# Mutations in a nanobody designed against an HTH arsR-type domain-containing protein

The target is an HTH arsR-type domain-containing protein from Fluviicola sp. RIFCSPHIGHO2_12_FULL_43_24.

Target sequence: MGASKIKVFTASQKSFARVAKAIGHPARVAIIQHLSKENSATNTTLIELTNLSKATVHQHLQELVSAGLIAGTFIGNRHYYRLLPSAFERIENLKRVIGI

Starting nanobody, numbered sequentially along the chain: QVQLQESGGGLVQPGGSLRLSCAASGFALRPYIMRWYRQAPGEEREFVAFISPYSLYTNYADSVKGRFTISRDNGKNTLYLQMNSLKPEDTAVYFCVADGETMPGSWGQGTQVTVSS

Computed backbone of the complex, before any changes:
Amino acid sequence: MGASKIKVFTASQKSFARVAKAIGHPARVAIIQHLSKENSATNTTLIELTNLSKATVHQHLQELVSAGLIAGTFIGNRHYYRLLPSAFERIENLKRVIGI
Amino acid sequence: QVQLQESGGGLVQPGGSLRLSCAASGFALRPYIMRWYRQAPGEEREFVAFISPYSLYTNYADSVKGRFTISRDNGKNTLYLQMNSLKPEDTAVYFCVADGETMPGSWGQGTQVTVSS
Repeated sequence: MGASKIKVFTASQKSFARVAKAIGHPARVAIIQHLSKENSATNTTLIELTNLSKATVHQHLQELVSAGLIAGTFIGNRHYYRLLPSAFERIENLKRVIGI
Repeated sequence: QVQLQESGGGLVQPGGSLRLSCAASGFALRPYIMRWYRQAPGEEREFVAFISPYSLYTNYADSVKGRFTISRDNGKNTLYLQMNSLKPEDTAVYFCVADGETMPGSWGQGTQVTVSS
């Protein structure tokens, strides 16, 4: 078969796009802002923060987890979330890629 | 054994300054999110200051902005809080907290700061 042209994006463009997509919702921005100041928060706190349904907040939290920005853990029957240290490198990369 | 130990607290008059230290042993501070919290008697712990692992991003509670400065010295494996223009409402036990990629929340035992005339 003949060679095909594959559109290739740089690692920094792909990383930018993945992180930007994950935070491209006001509820997810609010969650990140809260977790920057608090070392952890329960899913209940984040539901109250966003004033969204439990199911909707769960979807938002999973988007942020999948992008590697936050982590969740269970302590007893409560689900806690926190910012990951590596999220700051990902955020710094966003600024670097767009020149700010 | 992983430990954080705060020091540098004490009694100081309003308008005075203190520098708190948080020495880490058993782990390197550099890859950690570091925060200071404080707790006054009968109150919930409150956020004071934040410093990121690598980029030196800092953030502060509104009540301390312009007066407090968080920093770290990775060579001495120590976190600092420079507290200037101290007010009676800054009276509290101050705690440092380290958050790692795989392990959440290691807390120190705290150091008492008392601002009183």

Every structure here is modelled, and every binding outcome is a prediction from the computed interface rather than a measurement.

## 1. Candidate G100L/T102Y

Following G100L/T102Y, the complex is predicted to be far less stable. In the starting binder, G100 in CDR3 hydrogen-bonds through its backbone to the target's strand residue R82, which T102 only grazes. The candidate has no reliable binding pose. Such a close backbone approach may leave no room for leucine, although the bulky tyrosine could also be responsible. The starting design is retained.

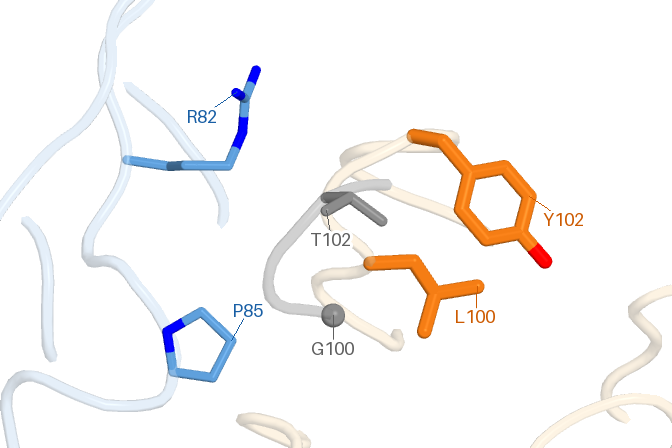
G100L/T102Y near target R82 and P85, with old side chains in gray, new ones in orange and target residues in blue. The close-ups each come from a single predicted structure, whose polar contacts are dashed; the text goes by what most predictions agree on, which may be fewer bonds.

## 2. Candidate F50V/M103D

As far as predicted binding goes, F50V/M103D is beneficial. In CDR2, F50 packs against the target's helical F88, whereas the smaller valine just brushes target S36. Position 103 in CDR3 grazes target R82 as either residue.

Elsewhere, binder R35 gains packing and a hydrogen bond to the backbone at target K37, and binder Y37 gains a hydrogen bond to target E38. Binder I33 loses target L83, and binder Y57 loses target E92. Removing the ring may let the binder settle toward K37 and E38, and aspartate may complement the positive R82, but the two effects cannot be separated. Both mutations are carried forward.

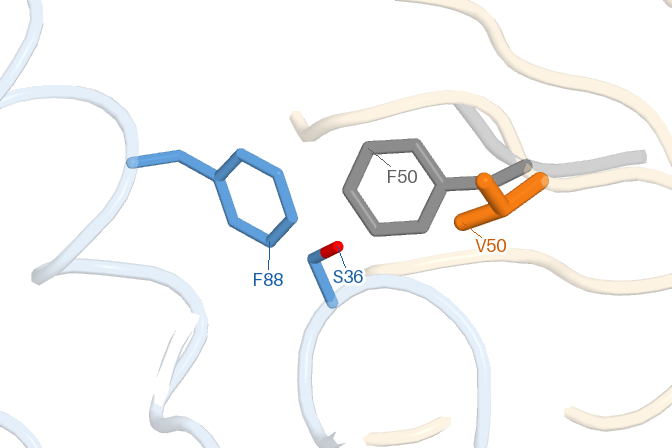
F50V with target S36 and F88.

## 3. Candidate P31S/S55G

For P31S/S55G, predicted affinity is essentially flat. Position 31 in CDR1 lightly touches target P85 before and after, and position 55 in CDR2 has no persistent contact. Binder Y54 gains packing on target E89 and binder Y57 packs and hydrogen-bonds with target S36, while binder E101 stops packing on target S86. These shifts bring no clear net gain, and candidate 2 remains the best design so far.

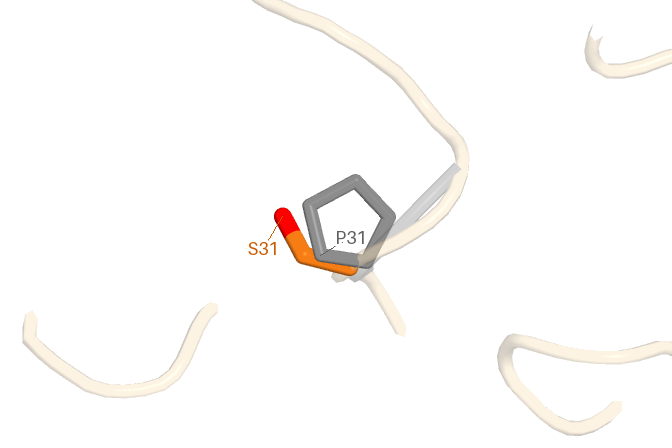
P31S, with no target residue close enough to be drawn.

## 4. Candidate R35Q/G100E

Relative to the best design so far, R35Q/G100E is expected to make a far poorer binder. R35 in the binder's CDR1 hydrogen-bonds to the backbone of target L35, S36 and K37, at the end of a helix, and packs on K37 and N39. Glutamine lacks arginine's reach and charge, while glutamate adds bulk where binder G100 meets target R82. No dependable pose emerges, and either mutation could account for that. Neither is kept.

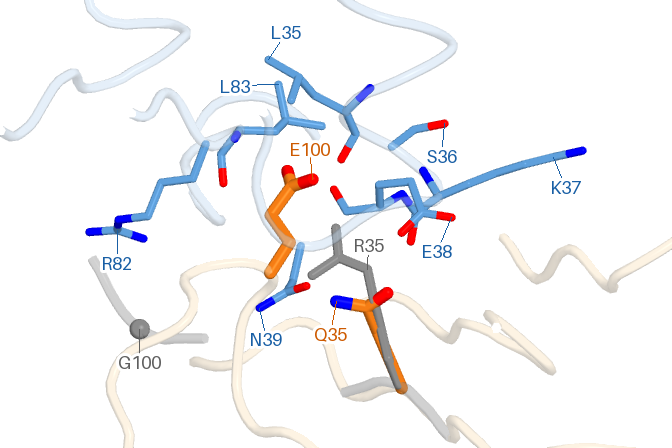
R35Q/G100E laid onto the earlier design's pose, with target L35 to N39, R82 and L83.

## 5. Candidate Y57E/G100H

With Y57E/G100H, the modelled complex is much less stable. Y57 in CDR2 packs on target F88, an aromatic contact that a charged glutamate is poorly suited to replace. Histidine puts a ring on the CDR3 position whose backbone binds target R82. The candidate cannot be placed with confidence, and the pair is discarded without either mutation being singled out.

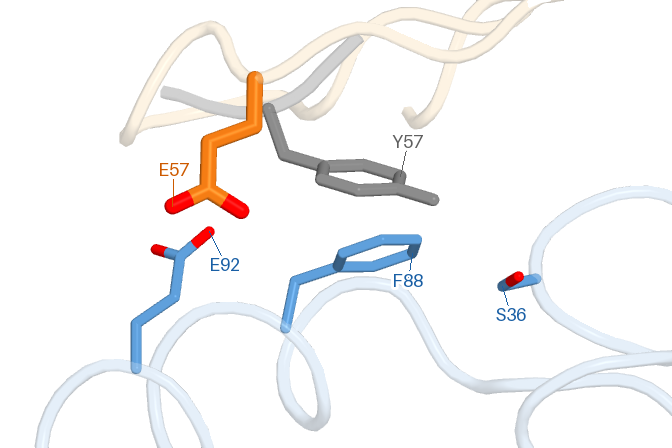
Y57E laid onto the earlier design's pose, with target S36, F88 and E92.

## 6. Candidate P31E/R35G

For predicted binding, P31E/R35G is strongly detrimental, leaving no well-defined pose. Glycine removes the whole side chain with which binder R35 engages target L35 to K37 and N39. P31 only skims target P85 and tolerates serine in candidate 3, so losing the arginine is the likelier cause, though the new charge at position 31 may contribute. Candidate 2 is retained.

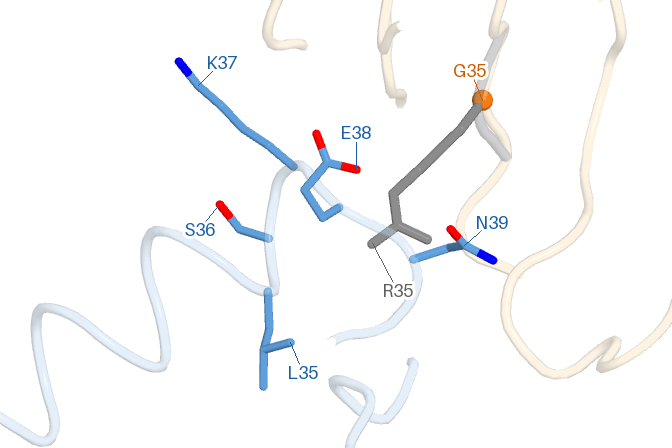
R35G laid onto the earlier design's pose, with target L35 to N39.

## 7. Candidate S52G/G100D

Predicted affinity for S52G/G100D is sharply down, and the binding mode becomes uncertain. Glycine removes the small CDR2 side chain that rests on target F88. Aspartate at binder position 100 might seem a good partner for target R82, but the existing hydrogen bond uses the binder's backbone, and any side chain there may obstruct it. The pair is not kept.

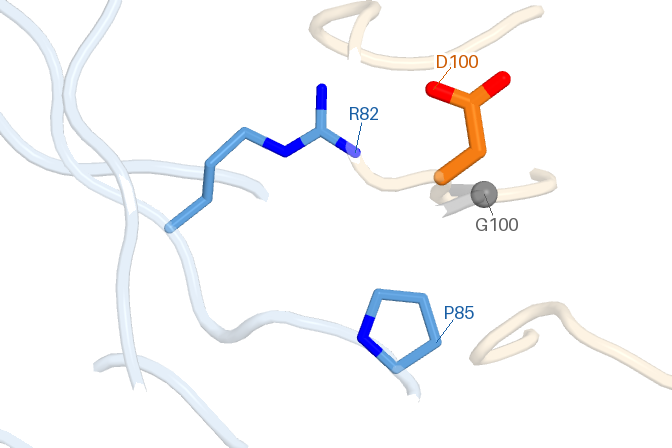
G100D with target R82 and P85.

## 8. Candidate R30G/D99S

Compared with the best design so far, R30G/D99S yields a better predicted binder. Position 30 in CDR1 has no lasting target contact in either form. In CDR3, D99 only grazes target N39, R82 and P85, whereas serine forms a hydrogen bond to R82.

Binder R35 extends its network, packing on target E38 and hydrogen-bonding to the E38 backbone and to N39, while binder Y37 loses a hydrogen bond to N39. A small neutral hydroxyl may fit here better than a carboxylate, although an indirect effect of R30G is possible. Both mutations are carried forward.

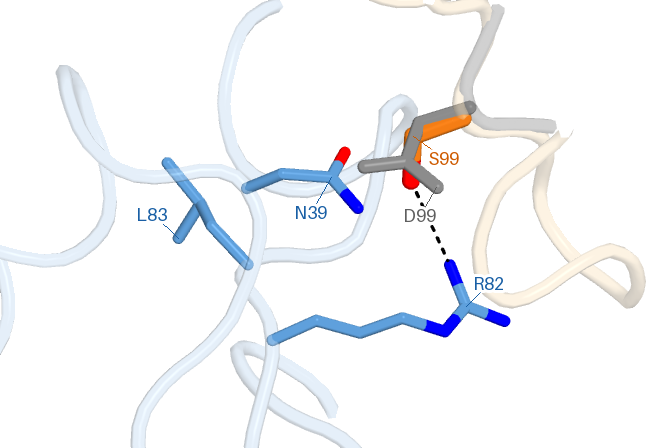
D99S with target N39, R82 and L83.

## 9. Candidate I33E/S52D

After I33E/S52D, the complex is computed to be far less stable. I33 in CDR1 packs on target P85 and F88, and S52 in CDR2 also lies against F88. The mutations bring two carboxylates to this nonpolar patch, where shedding their bound water would probably be costly. No trustworthy pose is found, and candidate 8 remains the best design so far.

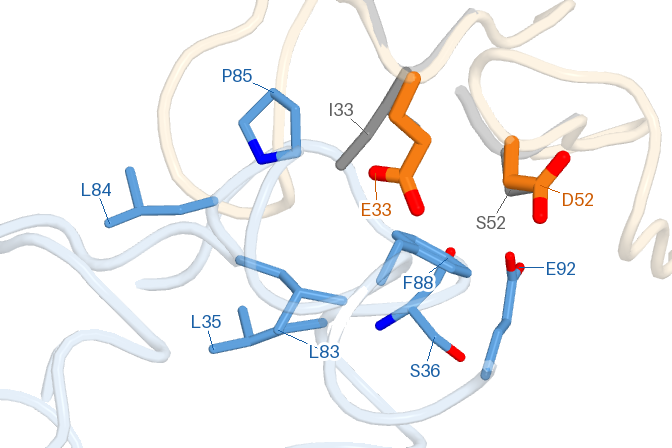
I33E/S52D laid onto the earlier design's pose, with target residues including P85, F88 and E92.

## 10. Candidate S52I/L56G

In terms of expected binding, S52I/L56G is detrimental. Isoleucine still packs on target F88, and position 56 in CDR2 has no steady contact before or after. However, binder I33 and P53 both lose F88, and binder S99 loses its hydrogen bond to target R82. The branched side chain may hold F88 away from its other partners, though the glycine could also alter the loop. The pair is discarded.

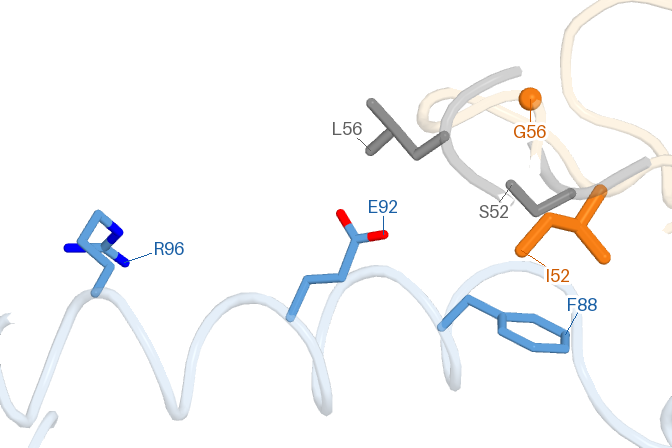
S52I/L56G with target F88, E92 and R96.

## 11. Candidate V97P/S99R

V97P/S99R sends predicted affinity steeply down, with no reliable pose. At the base of CDR3, V97 makes only slight contact with target N39, but proline could distort the backbone leading into the loop. Arginine replaces the serine that hydrogen-bonds to target R82, bringing bulk and a like charge beside it. Either could be disruptive, and neither is kept.

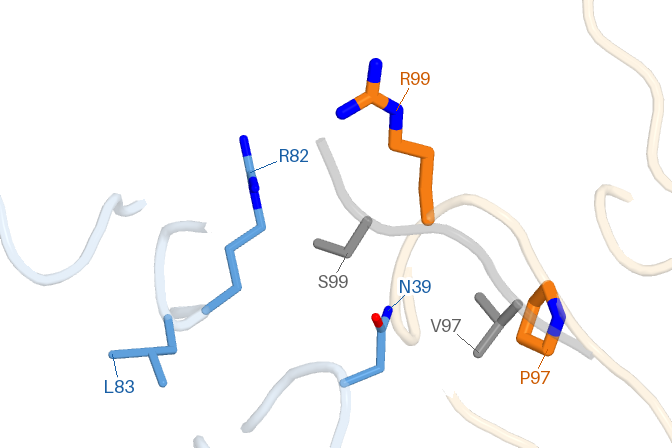
V97P/S99R laid onto the earlier design's pose, with target N39, R82 and L83.

## 12. Candidate R35Q/G100A

Against the best design so far, R35Q/G100A makes a much poorer predicted binder, again without a settled pose. Binder R35 now hydrogen-bonds along target L35 to N39, a span glutamine is unlikely to cover. Alanine adds just a methyl group where binder G100 meets target R82, but because it accompanies R35Q, its own effect is unknown. Candidate 8 is retained.

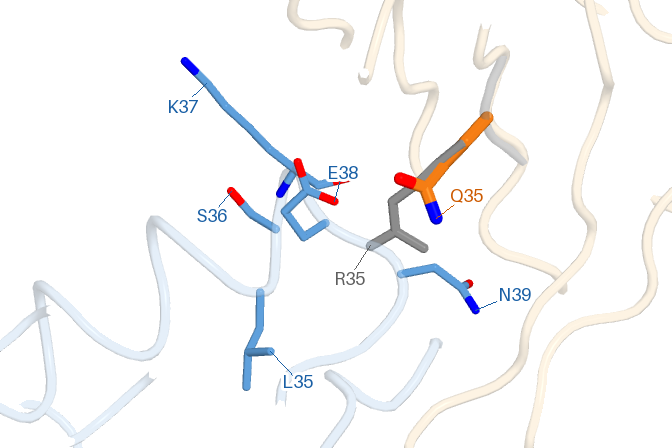
R35Q laid onto the earlier design's pose, with target L35 to N39.

## 13. Candidate V50Q/G100T

Following V50Q/G100T, the predicted complex is far less stable. Glutamine puts a longer, polar side chain where binder V50 brushes target S36, and threonine adds a branched one at the backbone contact with target R82. The pose becomes unreliable, as with every replacement of G100 so far, which suggests that the glycine matters without clearing V50Q. Both are dropped.

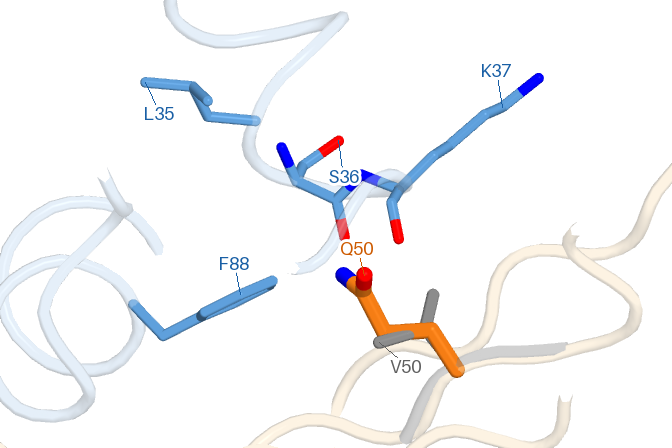
V50Q laid onto the earlier design's pose, with target L35, S36, K37 and F88.

## 14. Candidate P53Q/P104E

As far as modelled binding goes, P53Q/P104E is highly detrimental. P53 in CDR2 packs on target P85 and F88, while P104 in CDR3 packs on target R82 and hydrogen-bonds through its backbone to N39. Flexible polar residues may sacrifice both the ring packing and the loop rigidity that prolines supply. The candidate has no convincing pose and is not kept.

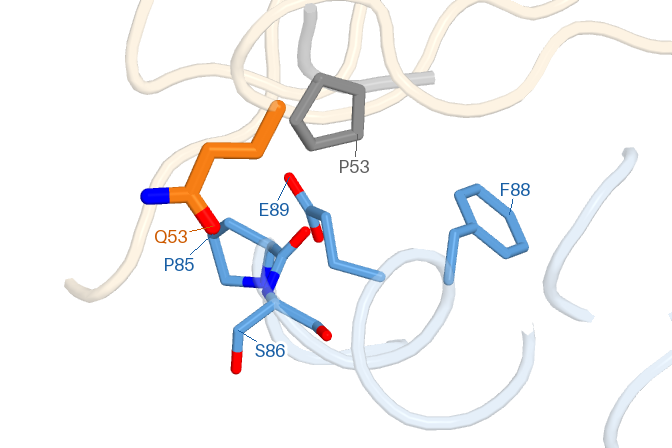
P53Q with target P85, S86, F88 and E89.

## 15. Candidate Y32W/Y54A/L56G/N59D

For Y32W/Y54A/L56G/N59D, predicted affinity is up. In CDR2, N59 only grazes target K37, whereas aspartate packs against it and offers a complementary charge. Position 54 goes from no steady contact to a light touch on target E92, and positions 32 in CDR1 and 56 in CDR2 remain without one.

The lysine contact is a plausible source of the gain, but no mutation is isolated. L56G also occurs in candidate 10, so its presence here points toward S52I as the problem there. All four mutations are carried forward.

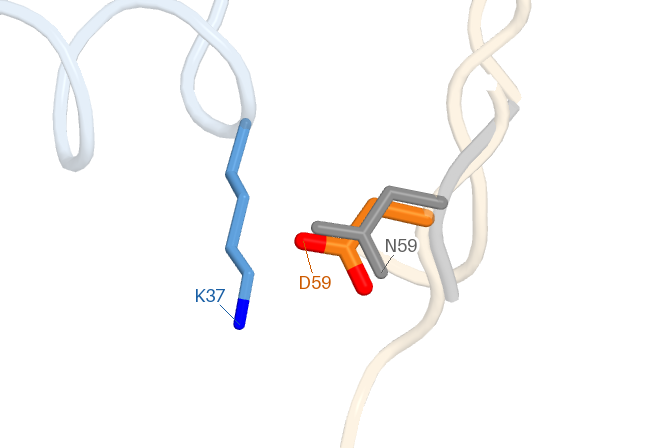
N59D with target K37.

## 16. Candidate R35A/P53L/S99N/E101T

Relative to the best design so far, R35A/P53L/S99N/E101T is predicted to make a far poorer binder. The pose changes, and binder A35 packs on target I75 in place of the arginine's network along L35 to N39. Binder L53, N99 and T101 make no steady contacts. Proline's packing on target P85 and F88 is therefore lost, as are the hydrogen bonds from S99 to target R82 and from E101 to target R82 and S86. With so many anchors changed together, none can be blamed alone, and the mutations are discarded.

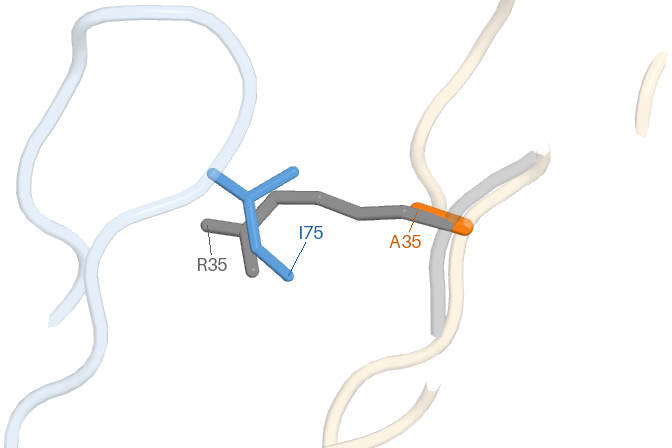
R35A with target I75, the old binder laid onto the new pose.

## Final design and what the target favors

Candidate 15 is the best design overall and is predicted to bind far better than the start, with a confidently modelled interface. It carries R30G/Y32W/F50V/Y54A/L56G/N59D/D99S/M103D.

Final sequence: QVQLQESGGGLVQPGGSLRLSCAASGFALGPWIMRWYRQAPGEEREFVAVISPASGYTDYADSVKGRFTISRDNGKNTLYLQMNSLKPEDTAVYFCVASGETDPGSWGQGTQVTVSS

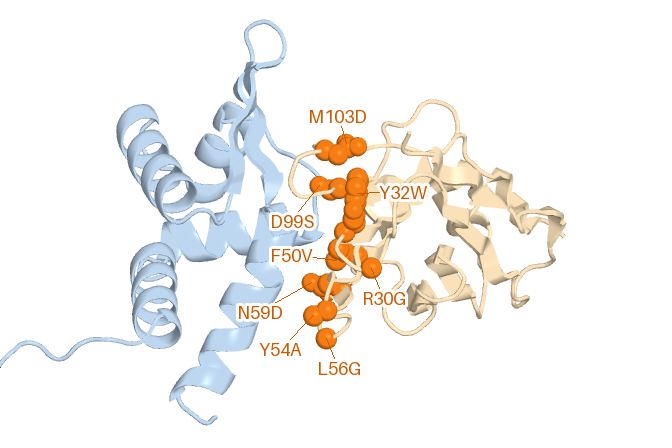
The whole final complex, with the target in pale blue, the binder in pale orange and side chains that differ from the start as orange spheres.

The predictions favor a binder that engages three regions, although each preference is inferred from combined mutations. At the target's helix end and loop, L35 to N39, they favor a long, positive hydrogen-bond donor, supplied by binder R35. Binder Y37 adds hydrogen bonds to target E38 and N39, while the aromatic F47 and acidic D59 lie against target K37. The compact V50 accompanies this arrangement.

At target R82, the predictions favor a close approach by CDR3, with a small hydroxyl at binder position 99, glycine at 100 and proline at 104. Binder E101 links target R82 and S86 through hydrogen bonds. At target P85 and F88, they favor nonpolar packing from binder I33, P53 and Y57, with a small serine at 52.

Changes to avoid are shortening binder R35, adding a side chain at 100, placing bulk or positive charge at 99, replacing the contacting prolines, and crowding target F88 or surrounding it with acidic residues.